# Redesigning a nanobody against gamma-glutamylcyclotransferase

The target is a bacterial gamma-glutamylcyclotransferase.

Target sequence: MYYFAYGSNMNLDQMKIRCPDSIFIRRVFLTGYRFVYDGKSYSRRGGVANIVKSAEDIVWGGLFEITESCLKNLDEYEGYPSFYNRKEFQVQDDERNFFNAIAYYRTGKVPSEPSSSYRQEVIQGARDCGLPEEYIKENL

Starting nanobody, numbered sequentially along the chain: EVQLVESGGGLVQAGGSLRLFCAASGFTLSDYNTAWLRQAPGKRREWVALITKTGTTTYADSVKDRFTISRDNAKNTVSLQMNSLKPEDTAIYFCARGQPLLDLLWGQGTQVTVSS

Modelled complex:
Amino acid sequence: MYYFAYGSNMNLDQMKIRCPDSIFIRRVFLTGYRFVYDGKSYSRRGGVANIVKSAEDIVWGGLFEITESCLKNLDEYEGYPSFYNRKEFQVQDDERNFFNAIAYYRTGKVPSEPSSSYRQEVIQGARDCGLPEEYIKENL
Amino acid sequence: EVQLVESGGGLVQAGGSLRLFCAASGFTLSDYNTAWLRQAPGKRREWVALITKTGTTTYADSVKDRFTISRDNAKNTVSLQMNSLKPEDTAIYFCARGQPLLDLLWGQGTQVTVSS
Repeated sequence: MYYFAYGSNMNLDQMKIRCPDSIFIRRVFLTGYRFVYDGKSYSRRGGVANIVKSAEDIVWGGLFEITESCLKNLDEYEGYPSFYNRKEFQVQDDERNFFNAIAYYRTGKVPSEPSSSYRQEVIQGARDCGLPEEYIKENL
Repeated sequence: EVQLVESGGGLVQAGGSLRLFCAASGFTLSDYNTAWLRQAPGKRREWVALITKTGTTTYADSVKDRFTISRDNAKNTVSLQMNSLKPEDTAIYFCARGQPLLDLLWGQGTQVTVSS
């Protein structure tokens, strides 16, 4: 099954430890959504990565192939269903191939600054996955 | 308090061996996947070896057949046996585990220096 990471799970070392069976495939993007840091994570001391509907925006991230045991691990790490929820999203690569991929999201949150360490983990993950530098500078 | 503490680093000649230890306090190591990572001077941190909560082990290609990760549940420790050491293995070695809603939990690191 496919998993779409747009936050700190783009960090390949973190993803390897959380999901040993995962395989990074390629960078992909989700249309009709915008990346935000929002809510308040007591543990992370600030906003955390999320996606919110935004008709004219896109979210870049990493596409992973994962197993059922990997999904159970991710559910624990993301606090599903109480902290994050999850569903399938349709993402696409640079060549117009489409993938149905699971991603984690939250609703009803207010924009909030992340800690600098959390932001740097997301930025490093974005570089690990080869996300466009302009996107990283403008959105992360 | 939840923490990881590495030990066993030092200076060793090429072809030699070292054993690193990672001691956990405040949590049970066998409830988590645990990894060894390393960072050489001027390089990006890289994954080295991993043991899953069920005991399955995996290794980076650069250390396969030379390094062995193992876990002692009674002592709540993970160890890394490093054999046939090369100068390229010189790095700070870190123990890490996942945390709910957080980045990895890291130890302070232990220096391994392999002389030619």

All structures and outcomes here are computational predictions about the interface, not measurements.

## Design 1: T58Y and P100F

In the starting nanobody, the first parent, T58 in CDR2 grazes target K16, and P100 in CDR3 brushes target E76 and Y77. With both made aromatic, the design performs about like the parent in silico. Y58 lies against target P20 and hydrogen-bonds to D21, while F100 meets target E76 and G79. The added contacts bring no net gain, and the parent stays.

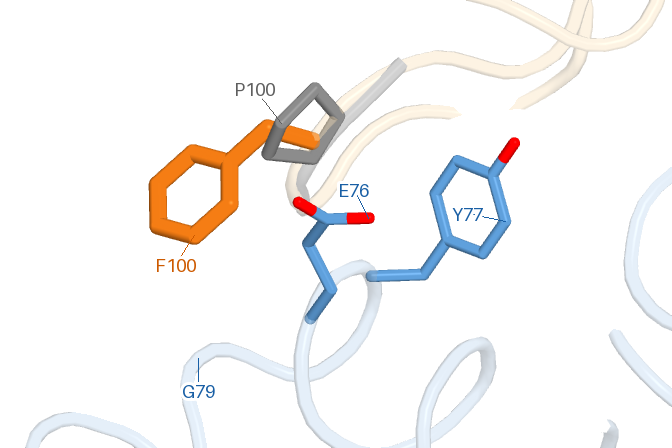
P100F near target E76, Y77 and G79, with the old side chain gray, the new one orange and target residues blue. Each close-up shows one of several predicted models, with close polar atoms joined by dashes; the description keeps to bonds found in a majority of the models.

## Design 2: N33T and T58Y

T58Y is now paired with a change in CDR1, where N33 hydrogen-bonds to the backbone of target I17. The pair is computed to be favorable and becomes the parent. T33 rests against I17 without that bond, Y58 again engages target P20 and D21, and binder L50 shifts from target I17 to K16. Tyrosine's longer reach may help, but neither change is tested alone.

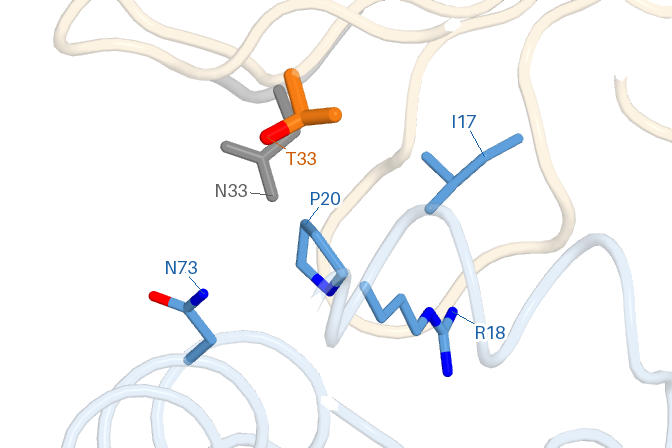
N33T beside target I17, R18, P20 and N73.

## Design 3: Y58W and G98V

Binder Y58 contacts target P20 and D21, while G98 in CDR3 lies just within reach of target I17 and Y77. Enlarging both underperforms badly in silico, and no reliable pose emerges. Tryptophan lacks tyrosine's hydroxyl and valine may crowd the target, but there are no contacts to confirm either idea.

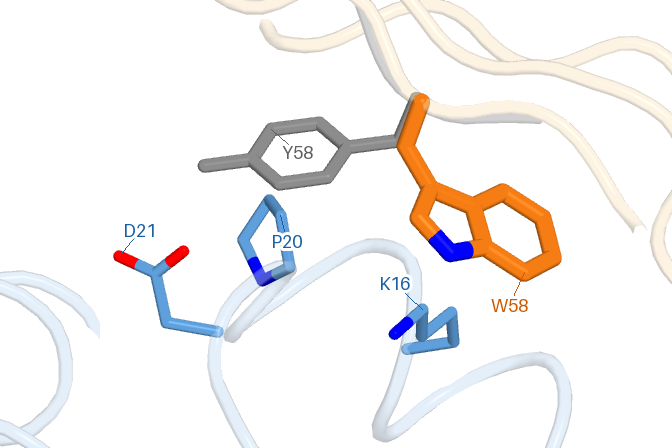
Y58W laid onto the parent's pose, near target K16, P20 and D21.

## Design 4: L50E and T52I

In CDR2, L50 sits against target K16 and P20, and T52 skims P20. These changes are computed to be strongly unfavorable, leaving the binder without a dependable placement. Although target K16 offers an opposite charge, burying glutamate beside a nonpolar proline may be costly.

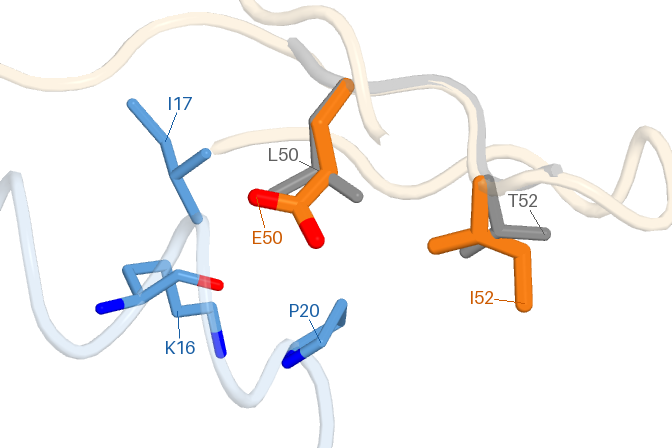
L50E and T52I overlaid on the parent's pose, with target K16, I17 and P20.

## Design 5: G98A

This change adds a methyl group to binder G98, which scarcely reaches target I17 and Y77. The design outperforms the parent in silico and replaces it. A98 presses against target Y77, and binder R45 gains a salt bridge to target D13. As the only change, alanine earns the credit, probably by filling a small gap or restraining the backbone.

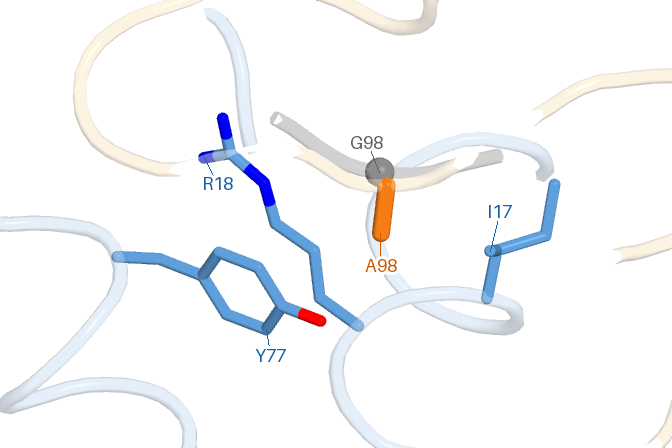
G98A among target I17, R18 and Y77.

## Design 6: T33N and L50I

Binder T33 touches target I17, and binder L50 touches K16 and P20. Restoring asparagine while introducing isoleucine is computed to be favorable, and both carry forward. N33 regains the hydrogen bond to I17's backbone while still packing there, and I50 keeps leucine's partners. The gain could reflect the recovered bond, isoleucine's shape, or both.

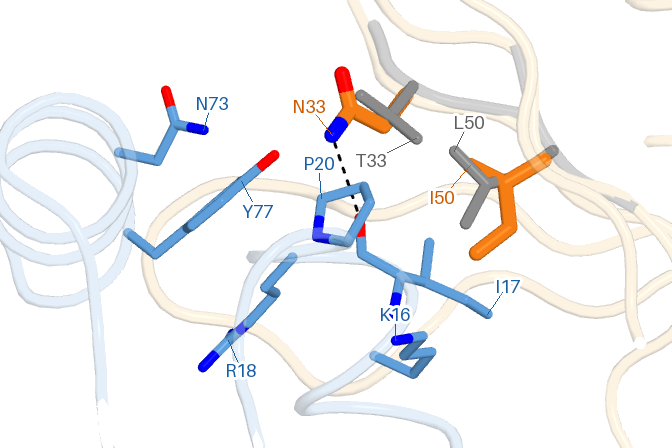
L50I and T33N, with target K16, I17, R18 and P20.

## Design 7: L102M and D103Y

In CDR3, L102 touches target S43 and hydrogen-bonds through its backbone to R18. Its neighbor D103 forms a salt bridge with target R44 and lies against E121. In silico, the design underperforms by a wide margin.

M102 keeps leucine's contacts and adds a backbone bond to target R44. Y103 trades the salt bridge for a hydrogen bond to target S117, and binder R45 loses target D13. Tyrosine may be too bulky here, though methionine could share the blame.

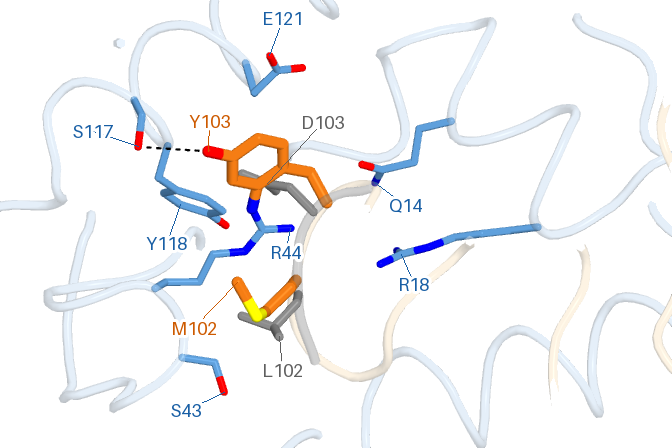
D103Y and L102M near target R18, S43, R44, S117 and E121.

## Design 8: A98V and L104F

Binder A98 nestles against target R18 and Y77, while L104 covers target D13, Q14 and I17. The larger pair is computed to be highly unfavorable. V98 adds contact with I17, but target D13 loses touch with binder positions 37, 45 and 104. The extra volume plausibly pries apart a snug interface.

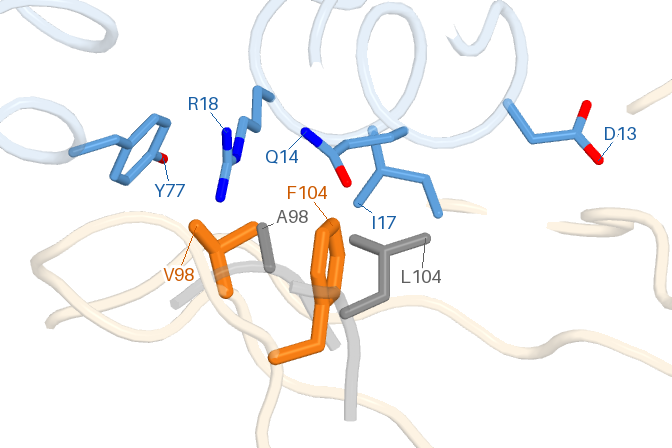
L104F and A98V against target D13, Q14, I17, R18 and Y77.

## Design 9: A35V, A98L and Q99E

A35 in CDR1 touches target I17, A98 touches target R18 and Y77, and the backbone of binder Q99 hydrogen-bonds to R18. This design greatly underperforms in silico and yields no trustworthy pose. Crowding at the two alanine sites is a reasonable guess, though the new charge may also matter.

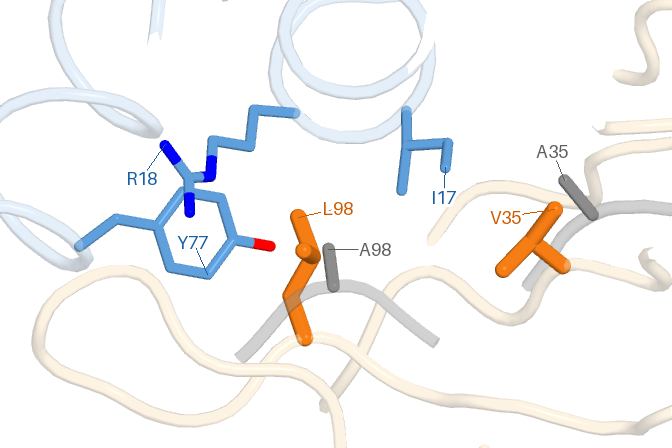
A98L and A35V placed on the parent's pose, beside target I17, R18 and Y77.

## Design 10: L101V and L104M

Binder L101 lies against target E78 and F83, and its backbone hydrogen-bonds to target R44 and Y77. Binder L104 spans target D13, Q14 and I17. The changes are computed to be unfavorable. V101 retains Y77 and F83, but loses E78 and bonds to S43 instead of R44, while M104 loses D13. Both replacements remain hydrophobic, which suggests that shape matters.

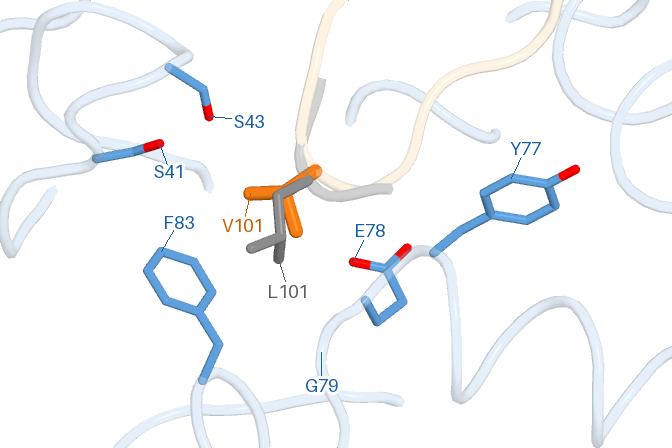
L101V with target S43, Y77, E78 and F83.

## Design 11: D103G

This change removes the binder side chain that pairs with target R44 and touches E121. The result is computed to be roughly neutral, so design 6 remains the parent. G103 makes only glancing contacts, and the bridge from binder R45 to target D13 also disappears. Aspartate evidently offers little net benefit, perhaps because nearby E121 repels it even as R44 attracts it.

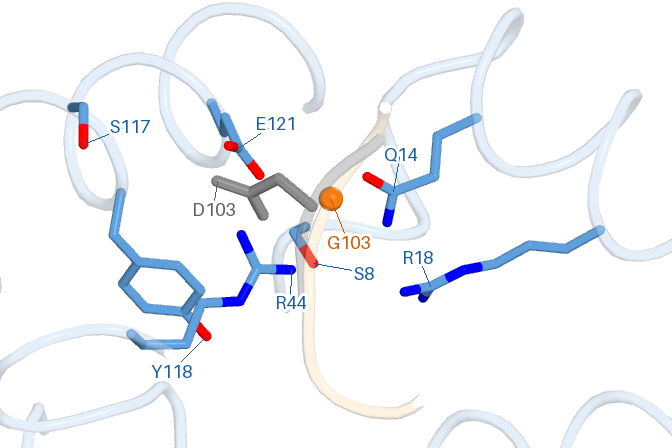
D103G surrounded by target Q14, R18, R44 and E121.

## Design 12: N33M and D103N

Binder N33 bonds to the backbone of target I17, and D103 pairs with target R44. Replacing both is computed to be very unfavorable. M33 gives up I17 for target P20, while N103 still hydrogen-bonds to target R44. Since design 11 tolerates losing the charge at 103, suspicion falls on methionine, which cannot donate asparagine's hydrogen bond and needs more room than either asparagine or threonine.

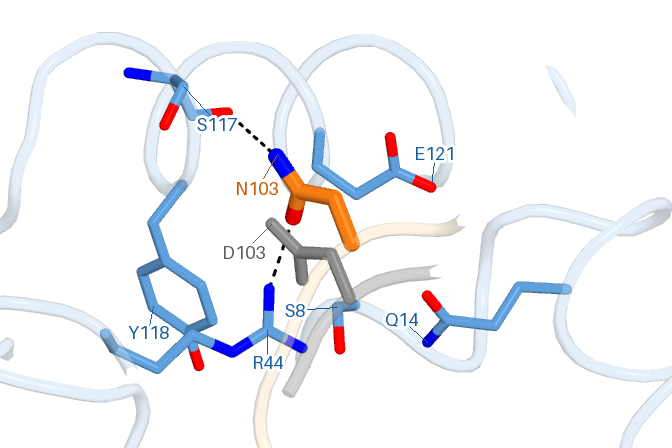
D103N near target Q14, R44, Y118 and E121.

## Design 13: A35K and I50Q

Binder A35 rests on target I17, and I50 on target K16 and P20. The design underperforms severely in silico, with no convincing pose. As in design 4, polar groups probably suit this largely nonpolar patch poorly, and lysine may also be too long for alanine's space.

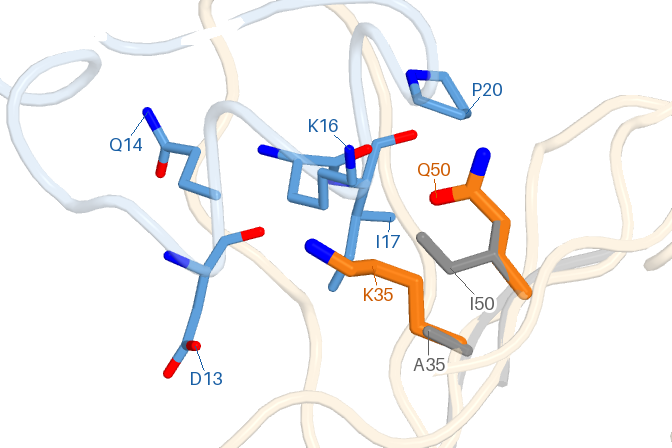
I50Q and A35K superimposed on the parent's pose, near target D13, K16, I17 and P20.

## Design 14: N33T, L101F and D103R

Binder N33 bonds to target I17, L101 contacts target R44, Y77, E78 and F83, and D103 pairs with target R44. Together, the changes are computed to be strongly unfavorable. T33 loses its hydrogen bond, F101 leaves target R44 and E78 and reaches G79, and R103 touches E121 without a salt bridge. Threonine is tolerated in design 2, so the likelier problems are CDR3 bulk or repulsion between R103 and target R44.

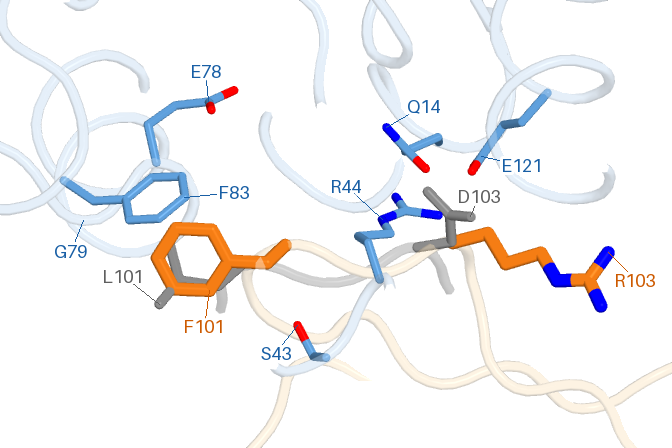
L101F and D103R with target R44, E78, G79, F83 and E121.

## Design 15: T54G, L102P and D103G

T54 in CDR2 has no consistent target contact. Binder L102 engages target R18 and S43, and D103 engages target R44 and E121. In silico, this design outperforms the parent, and all three changes are kept.

P102 settles among target S8, R44, Y118 and E121, and G103's backbone bonds to target Q14. Binder P100 gains backbone bonds to target R18 and R44, while L101 gains one to R18 and gives up its Y77 bond and E78 contact. G54 still has no steady partner. Because D103G alone is neutral, rigid proline beside flexible glycine may be what reshapes the loop, although T54G could contribute indirectly.

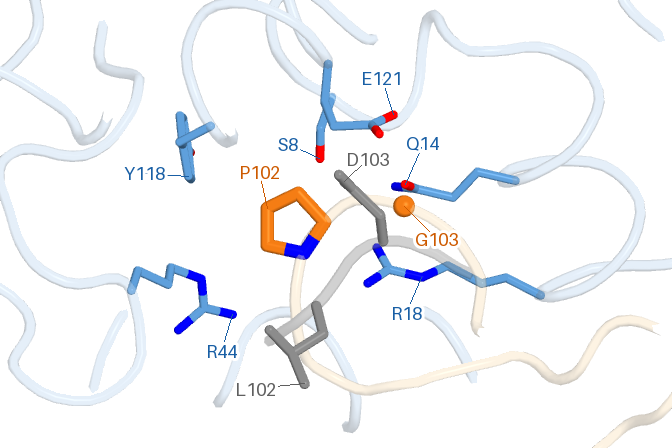
L102P and D103G, with the old binder laid onto the new pose near target S8, Q14, R18, R44, Y118 and E121.

## Design 16: Y58T and A98H

Binder Y58 covers target P20 and hydrogen-bonds to D21, while A98 touches target Y77. The design underperforms sharply in silico. T58 hardly reaches P20, and although H98 hydrogen-bonds to Y77, binder L37 loses target I17 and P100 loses its bond to target R44. Lost aromatic packing and crowding at 98 may both contribute.

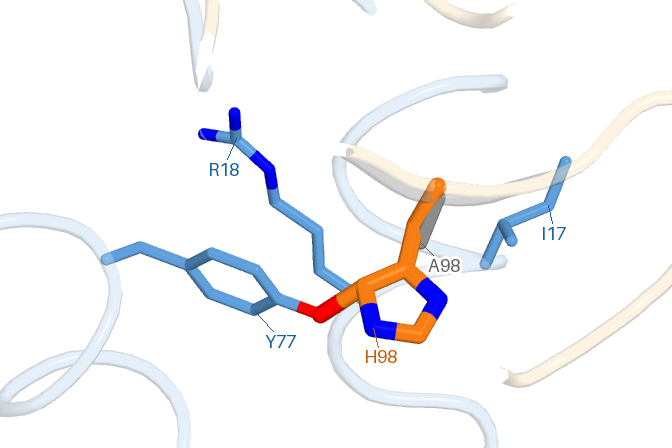
A98H beside target I17, R18 and Y77.

## What the target wants from a binder

Design 15 is the best overall and far outperforms the start in silico, with a confidently predicted interface. It carries L50I, T54G, T58Y, G98A, L102P and D103G.

Final sequence: EVQLVESGGGLVQAGGSLRLFCAASGFTLSDYNTAWLRQAPGKRREWVAIITKGGTTYYADSVKDRFTISRDNAKNTVSLQMNSLKPEDTAIYFCARAQPLPGLLWGQGTQVTVSS

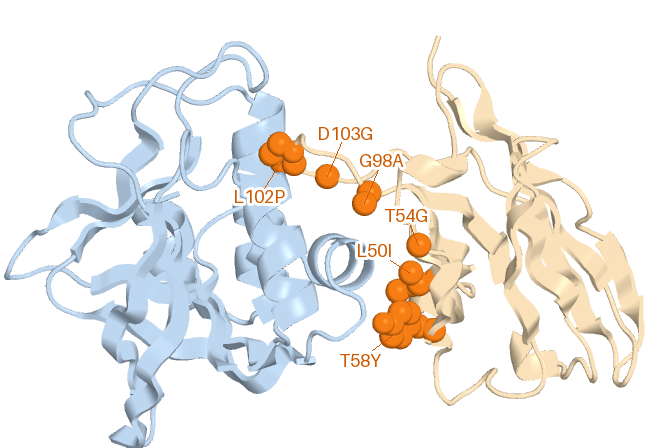
The final complex, with the target pale blue, the binder pale orange and side chains that differ from the start as orange spheres.

The predictions favor closely fitted, nonpolar cover for the target's D13 to P20 stretch, supplied by binder A35, L37, W47, I50 and L104. Around it, N33 bonds to the backbone of target I17, Y58 reaches target P20 and D21, and binder R45 and K53 pair with target D13 and E76.

In CDR3, they favor alanine at 98, the only improvement isolated as a single change, along with leucine at 101 and proline and glycine at 102 and 103. This loop offers its backbone to target Q14, R18 and R44, so its shape seems to matter more than a salt bridge from 103.

The predictions disfavor designs with residues larger than alanine at 35 or 98, polar residues at 50, methionine at 33, bulky residues at 103, or replacements for the leucines at 101 and 104. These warnings come from combined changes, so each is less certain than the case for alanine at 98.